The binder covers a largely helical surface of a HEPN domain-containing protein from Paraburkholderia. Alanines, valines and an isoleucine form a nonpolar patch there, bordered by charged side chains, a loop and a short strand.

Target sequence: MSKSQWTYEEVTGAVEDEIRLQLRKADSALSEASRSTYRDYAFGAYLASEAITRTCLSEHRFADARRFGNMVEFPGSDRP

The starting design is a 65-residue minibinder: MTEIRFQLKDEGLITEPVITAEDDDPFFTFETRVINDPEPTSSVQRLRKGAHGPLVDRFDRLVRQ

This is the structural model for those sequences.
Amino acid sequence: MSKSQWTYEEVTGAVEDEIRLQLRKADSALSEASRSTYRDYAFGAYLASEAITRTCLSEHRFADARRFGNMVEFPGSDRP
Amino acid sequence: MTEIRFQLKDEGLITEPVITAEDDDPFFTFETRVINDPEPTSSVQRLRKGAHGPLVDRFDRLVRQ
């Protein structure tokens, strides 16, 4: 089954899954270099999500952007 | 060459994100536009590949299923 149309929630869910995966890898990293790389990947996912959803009108767009930004800018320090 | 294209349904509007990159290009080009609204709303942004690769790969897998 091919799927060519996605909902806003499906797209932002995939973005969140990627951010959490990369941050989980950063938490498990054995070196600072690896940790830094995984955190860069999480930040890159956040930035790419902004580019993908920029023209969306969902009322949750700005809240999701803020939440994702907080996740990648303050990993493991400040919640939400 | 990478090209990922899909439709995003958002509150009755349909937008079309397109992500492209030539093999030797250090950047992804992200282009979006609203395709079922007469108002001209679009965006083009170029983002460096290194940090954005994993997310782009995830979307590539999802749309190709």

The binder's first strand pairs with the target strand around Trp6, while its other strands and its helix lie over the patch around target Ala48 and Ile52. All structures and outcomes here are computed predictions, with no experimental check.

## Trial 1: F6R

Binder Phe6, in the first strand, rests against target Trp6. If F6R is tested, it is expected to come out far behind the starting design. The variant cannot be placed reliably on the target, probably because a charged arginine is a poor substitute for a ring pressed against tryptophan. Phe6 stays.

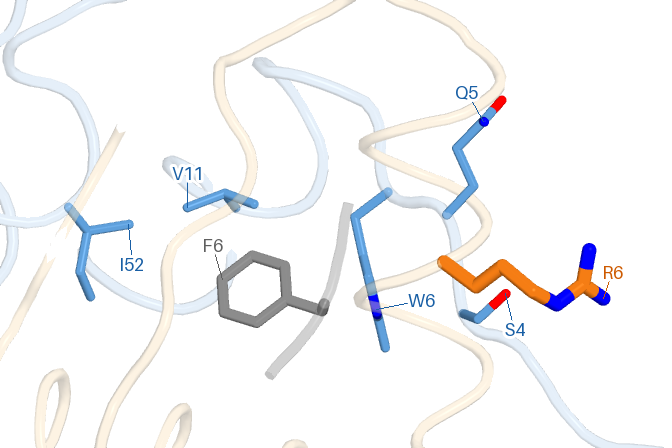
F6R overlaid on the earlier pose, with the old side chain gray, the new one orange, and target residues including Trp6 and Ile52 blue. Only one of the repeated predictions is pictured each time, with dashes for its possible hydrogen bonds; only those that persist from model to model count as bonds in the text.

## Trial 2: I14T

Binder Ile14, in the second strand, only grazes target Gln5. The predicted consequence of I14T is roughly preserved binding. Threonine makes no lasting contact, while binder Val63 gains a backbone hydrogen bond with target Lys3. The isoleucine's light contact seems dispensable, but the edit is not kept.

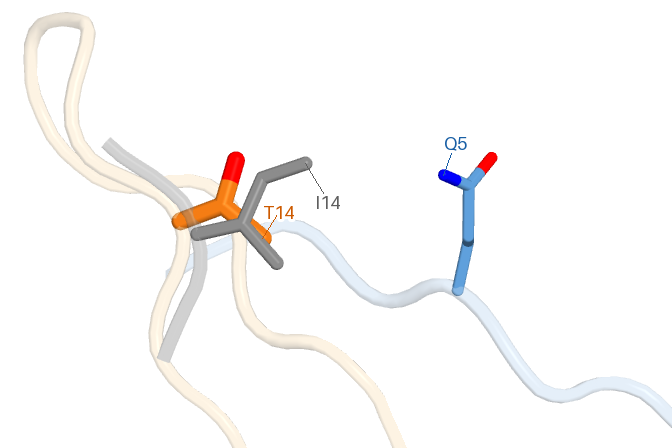
I14T beside target Gln5.

## Trial 3: I14F

I14F puts an aromatic ring at the same binder position, on the fringe of target Gln5. The modelled interface after this edit is plausibly less stable. No dependable pose emerges. Since the smaller threonine is tolerated, the cause may be bulk, or the loss of a beta-branched side chain suited to a strand. Ile14 stays.

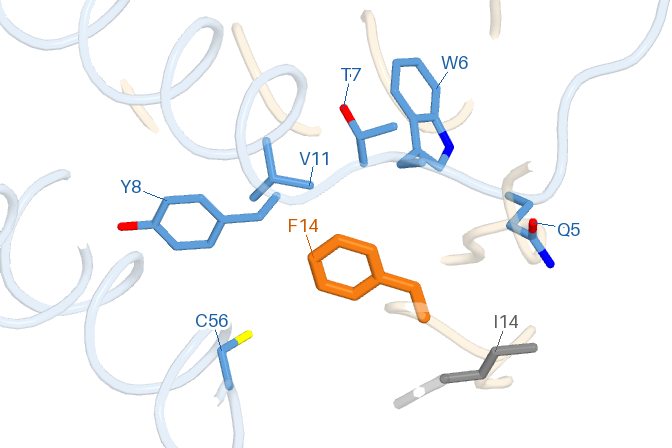
I14F overlaid on the earlier pose, with target Gln5, Trp6 and Tyr8.

## Trial 4: K9V

Binder Lys9 lies against target Gln5, and its backbone hydrogen-bonds with target Trp6 and Tyr8. Following K9V, the binder is predicted to hold the target more tightly. Valine keeps these contacts; elsewhere, binder Ala51 meets target Tyr41 and binder Leu47 leaves target Ala48. Valine favors strand geometry and may steady the pairing. This becomes the best design so far.

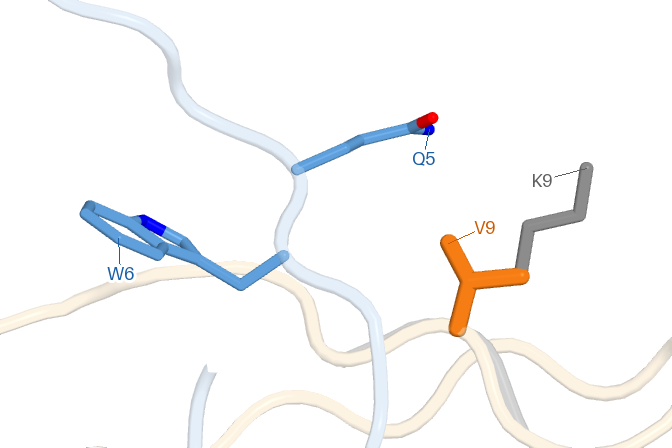
K9V with target Gln5 and Trp6.

## Trial 5: G50A

Gly50, in the binder's helix, brushes target Tyr41. If G50A is tested, it is expected to fall far behind the best design so far. No reliable pose results, which so faint a contact does not explain. The position may need backbone angles or a tight fit that only glycine allows. Gly50 stays.

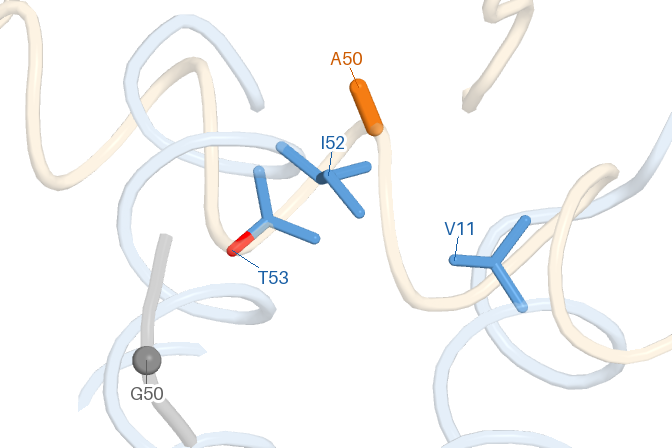
G50A overlaid on the earlier pose, with target Val11, Ile52 and Thr53.

## Trial 6: Q45E and L55I

Binder Gln45, in the fourth strand, touches target Ala51 and hydrogen-bonds to Arg54. Binder Leu55, in the helix, nestles among target Val15, Glu18, Ala45 and Ala48. The predicted consequence of Q45E with L55I is greatly weakened binding, and the binder's placement becomes uncertain. Isoleucine may branch too near the backbone for this hollow, or glutamate's charge may sit badly beside the nonpolar patch. The effects cannot be separated, and both edits are dropped.

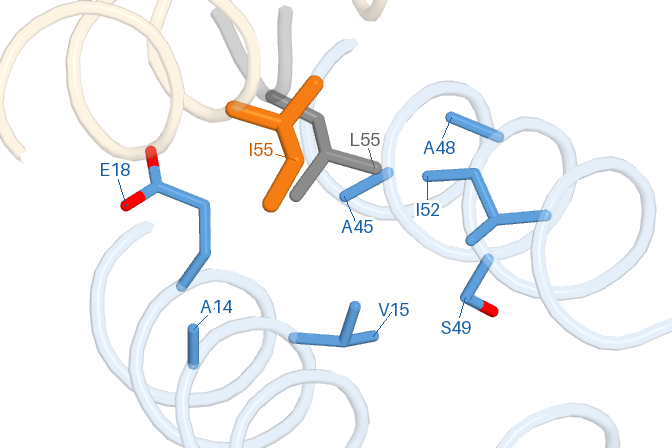
L55I among target Val15, Glu18, Ala45 and Ala48.

## Trial 7: Q7I and T41Q

Binder Gln7 pairs through its backbone with target Ser4 and Trp6 and hydrogen-bonds to Gln5. Binder Thr41, in the fourth strand, skims target Thr55. The modelled interface after Q7I and T41Q is plausibly as stable as before.

Ile7 keeps the pairing but loses the bond to target Gln5, and Gln41 finds no steady partner. Binder Val9 also loses its bond to target Tyr8. Position 7 probably contributes mainly through its backbone. Neither edit is kept.

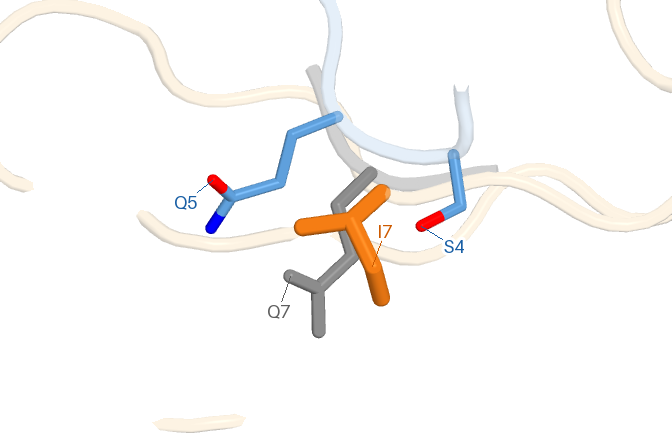
Q7I beside target Ser4 and Gln5.

## Trial 8: H52A and P54N

In the binder's helix, His52 touches target Gly44 and Leu47 and hydrogen-bonds to that glycine's backbone, while Pro54 leans on target Tyr41. Following H52A and P54N, the binder is predicted to bind more tightly.

Both new residues touch the target only lightly. Binder Leu47 now settles against target Leu47 and Ala48, while binder Ala51 leaves target Asp40 and Tyr41. Removing the histidine's bulk may improve the seating, though this trial cannot divide the credit. Both edits join K9V in the best design so far.

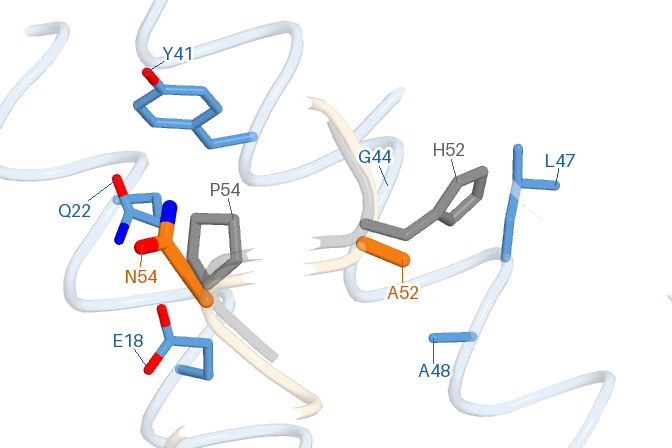
H52A and P54N with target Glu18, Gln22, Tyr41, Gly44, Leu47 and Ala48.

## Trial 9: T41A and S43A

On the binder's fourth strand, Thr41 just reaches target Thr55, and Ser43 hydrogen-bonds to target Arg54. If T41A and S43A are tested together, they are expected to trail the best design so far by a wide margin. No trustworthy pose remains. Alanine lacks the hydroxyl of either residue and favors strands less than threonine, so lost polar bonding or a looser strand could be responsible. Both edits are dropped.

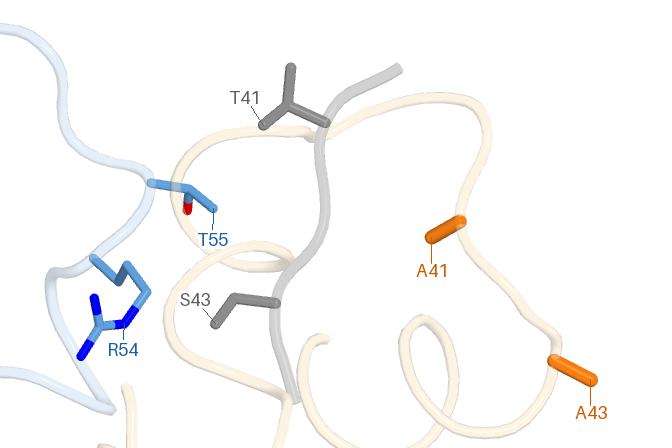
T41A and S43A overlaid on the earlier pose, with target Arg54 and Thr55.

## Trial 10: F6V and F30A

Binder Phe6 meets target Trp6, and binder Phe30, in the third strand, covers target Ala48, Ala51 and Ile52. The predicted consequence of F6V with F30A is much weaker binding. The binder has no well-defined position on the target. Shrinking both rings probably leaves nonpolar surface uncovered, though either edit could dominate. Both phenylalanines stay.

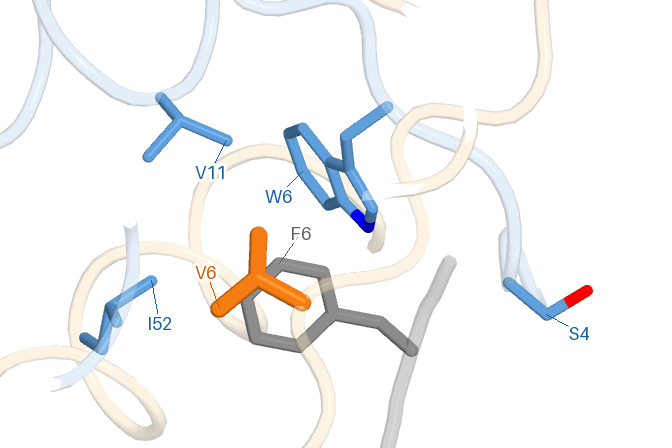
F6V overlaid on the earlier pose, with target Trp6, Val11 and Ile52.

## Trial 11: Q7H and L8V

Binder Gln7 pairs with the target strand and bonds to its Gln5, while binder Leu8 touches target Tyr8, Val11 and Cys56. The modelled interface after Q7H and L8V is plausibly about as stable as before. His7 gives up the bond to target Gln5, and Val8 no longer reaches target Cys56. The backbone pairing and the contacts with target Tyr8 and Val11 survive, which may be enough. Neither edit is carried forward.

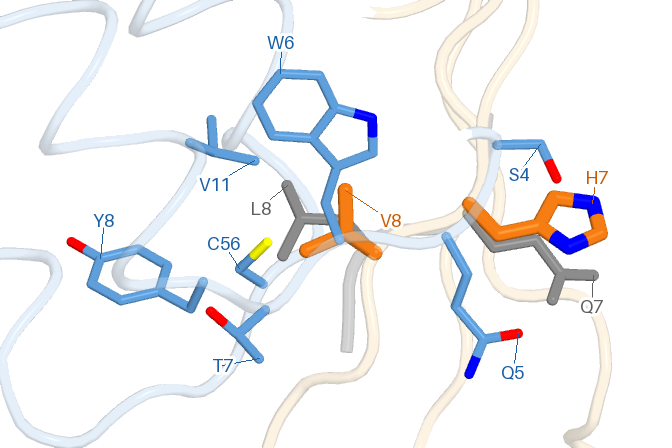
Q7H and L8V with target Gln5, Tyr8, Val11 and Cys56.

## Trial 12: Q65E

Gln65, at the binder's C-terminus, makes glancing contact with target Met1. Following Q65E, the binder is predicted to bind about as tightly as the best design so far. Glutamate grazes target Ser2, and binder Glu11 picks up target His60. A charge at this chain end probably matters little. The edit is not kept.

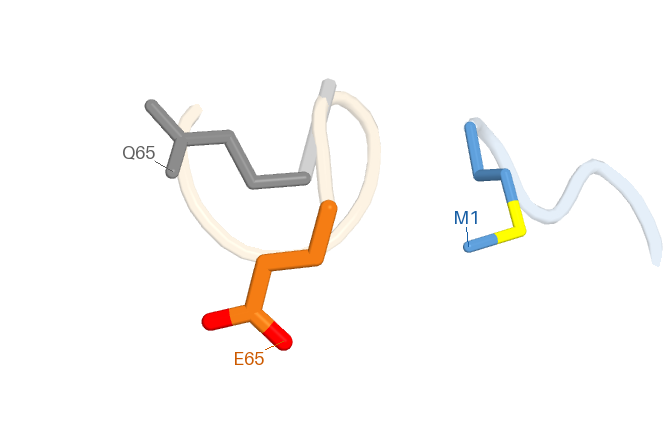
Q65E near target Met1.

## Trial 13: A52H

Binder Ala52 lightly touches target Gly44 and Ala48, and A52H restores histidine with Asn54 still present. If tested, this edit is expected to come out far behind the best design so far.

Histidine presses on target Gly44 without its earlier hydrogen bond. Binder Ile19, Thr32 and Arg58 lose interactions with target Ile52, Thr55 and Asp17, respectively. This suggests that the larger side chain shifts the binder's seating, at least alongside Asn54. Ala52 stays.

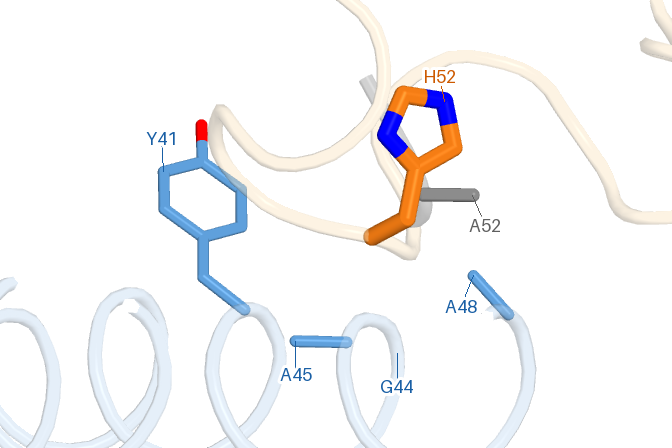
A52H with target Tyr41, Gly44, Ala45 and Ala48.

## Trial 14: F6H and F30L

These edits replace binder Phe6, against target Trp6, and binder Phe30, over target Ala48, Ala51 and Ile52. The predicted consequence of F6H with F30L is sharply weakened binding, with no reliable bound arrangement. Histidine is more polar than phenylalanine and leucine lacks its broad face, so either could cover the target less well. Both edits are dropped.

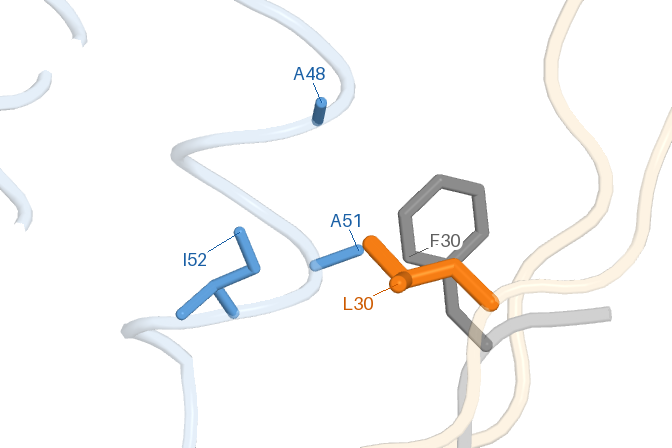
F30L with target Ala48, Ala51 and Ile52.

## Trial 15: F6L and F59L

Binder Phe6 contacts target Trp6, while Phe59, in the binder's helix, spans target Val11, Ala14, Val15 and Ile52. The modelled interface after F6L and F59L is plausibly as stable as before.

Leu6 still meets target Trp6, while Leu59 retains only target Ile52. Neither position appears to require a ring when leucine takes its place, although opposing effects could be cancelling. The pair is not kept.

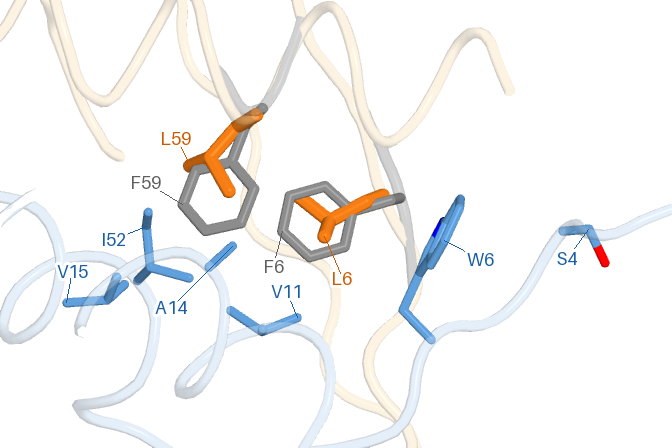
F6L and F59L with target Trp6, Val11, Ala14, Val15 and Ile52.

## Trial 16: F30M and L55F

Binder Phe30 lies over target Ala48, Ala51 and Ile52, and binder Leu55 sits among target Val15, Glu18, Ala45 and Ala48. Following F30M and L55F, the binder is predicted to bind far less tightly.

Both new side chains keep the same partners, but binder Leu8 shifts from target Tyr8 toward Thr7 and Ile52, and binder Val9 loses its bond to target Tyr8. That bond is also lost in trial 7 at little cost, so the contacts do not fully explain the drop. A poorer fit over the alanines is possible. Both edits are dropped.

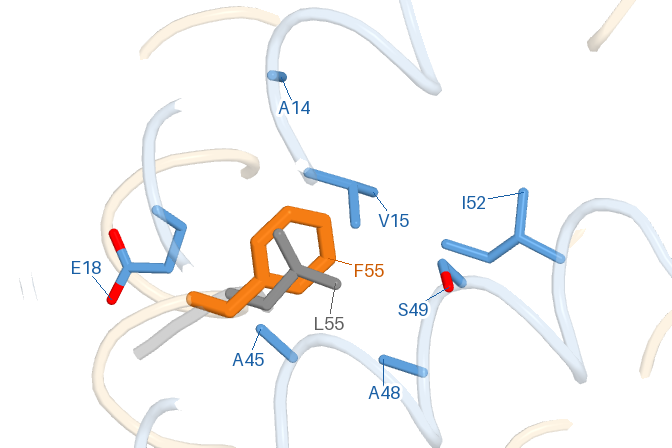
L55F among target Val15, Glu18, Ala45 and Ala48.

## Trial 17: P17V and F59L

Binder Pro17, in the second strand, touches target Ile52, and binder Phe59 covers target Val11, Ala14, Val15 and Ile52. If P17V and F59L are tested together, they are expected to come out far ahead of the best design so far.

Val17 stays on target Ile52, while Leu59 only skims the surface. Binder Leu8 gains target Ile52 and Thr53, and binder Thr15 replaces Thr32 as the hydrogen-bond partner of target Thr55. Valine supplies the backbone NH that proline lacks and may regularize the strand. The level result with F59L in trial 15 hints that P17V matters, but neither edit is tried alone. Both are kept.

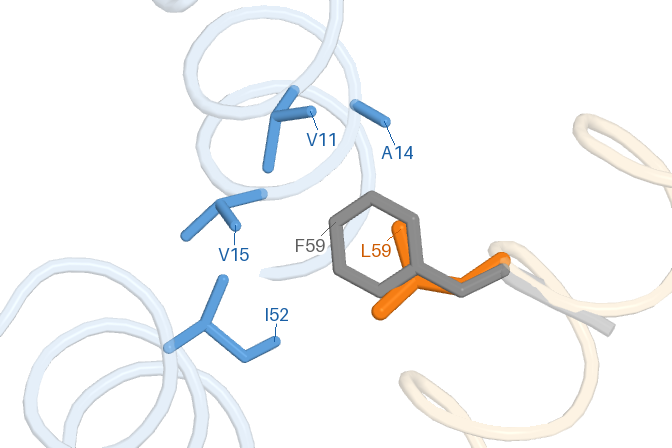
F59L with target Val11, Ala14, Val15 and Ile52.

## What this target wants from a binder

The best design overall carries K9V, P17V, H52A, P54N and F59L. It has a confidently modelled interface and is predicted to bind far better than the start.

Its sequence is: MTEIRFQLVDEGLITEVVITAEDDDPFFTFETRVINDPEPTSSVQRLRKGAAGNLVDRLDRLVRQ

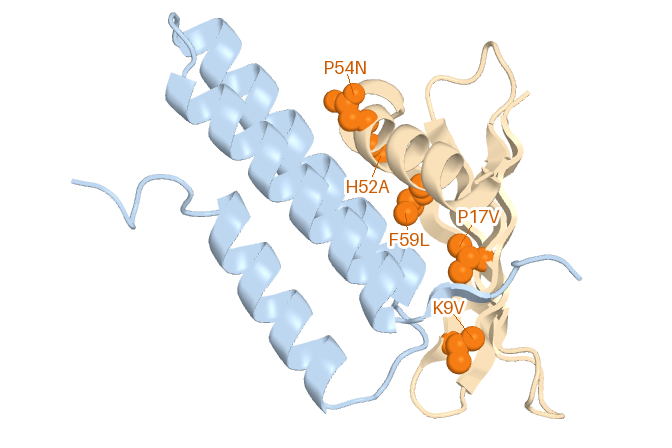
The final complex, with the target pale blue, the binder pale orange, and side chains that differ from the start as orange spheres.

The predictions favor a first strand whose backbone, at binder positions 7 and 9, pairs with target Ser4, Trp6 and Tyr8. Valine is preferred to lysine at 9, while 7 tolerates varied side chains. Position 6 appears to need a sizable nonpolar residue, phenylalanine or leucine, against target Trp6.

Over the target's helices, they favor binder Phe30 and Leu55 around target Ala48, with binder Leu8 and Val17 on target Ile52 and, together with Val17, leucine at 59. At the rim, the best design retains binder Gln45 against target Arg54 and a salt bridge from binder Arg58 to target Glu18. Small residues suit binder positions 50 and 52: glycine and alanine, respectively.

In the binder, the predictions argue against arginine at 6, phenylalanine at 14, alanine at 50, and histidine at 52 alongside Asn54. Every variant that replaces Phe30 or Leu55 also fares far worse, as does the one that trims Thr41 and Ser43 to alanine, although those warnings rest on paired edits.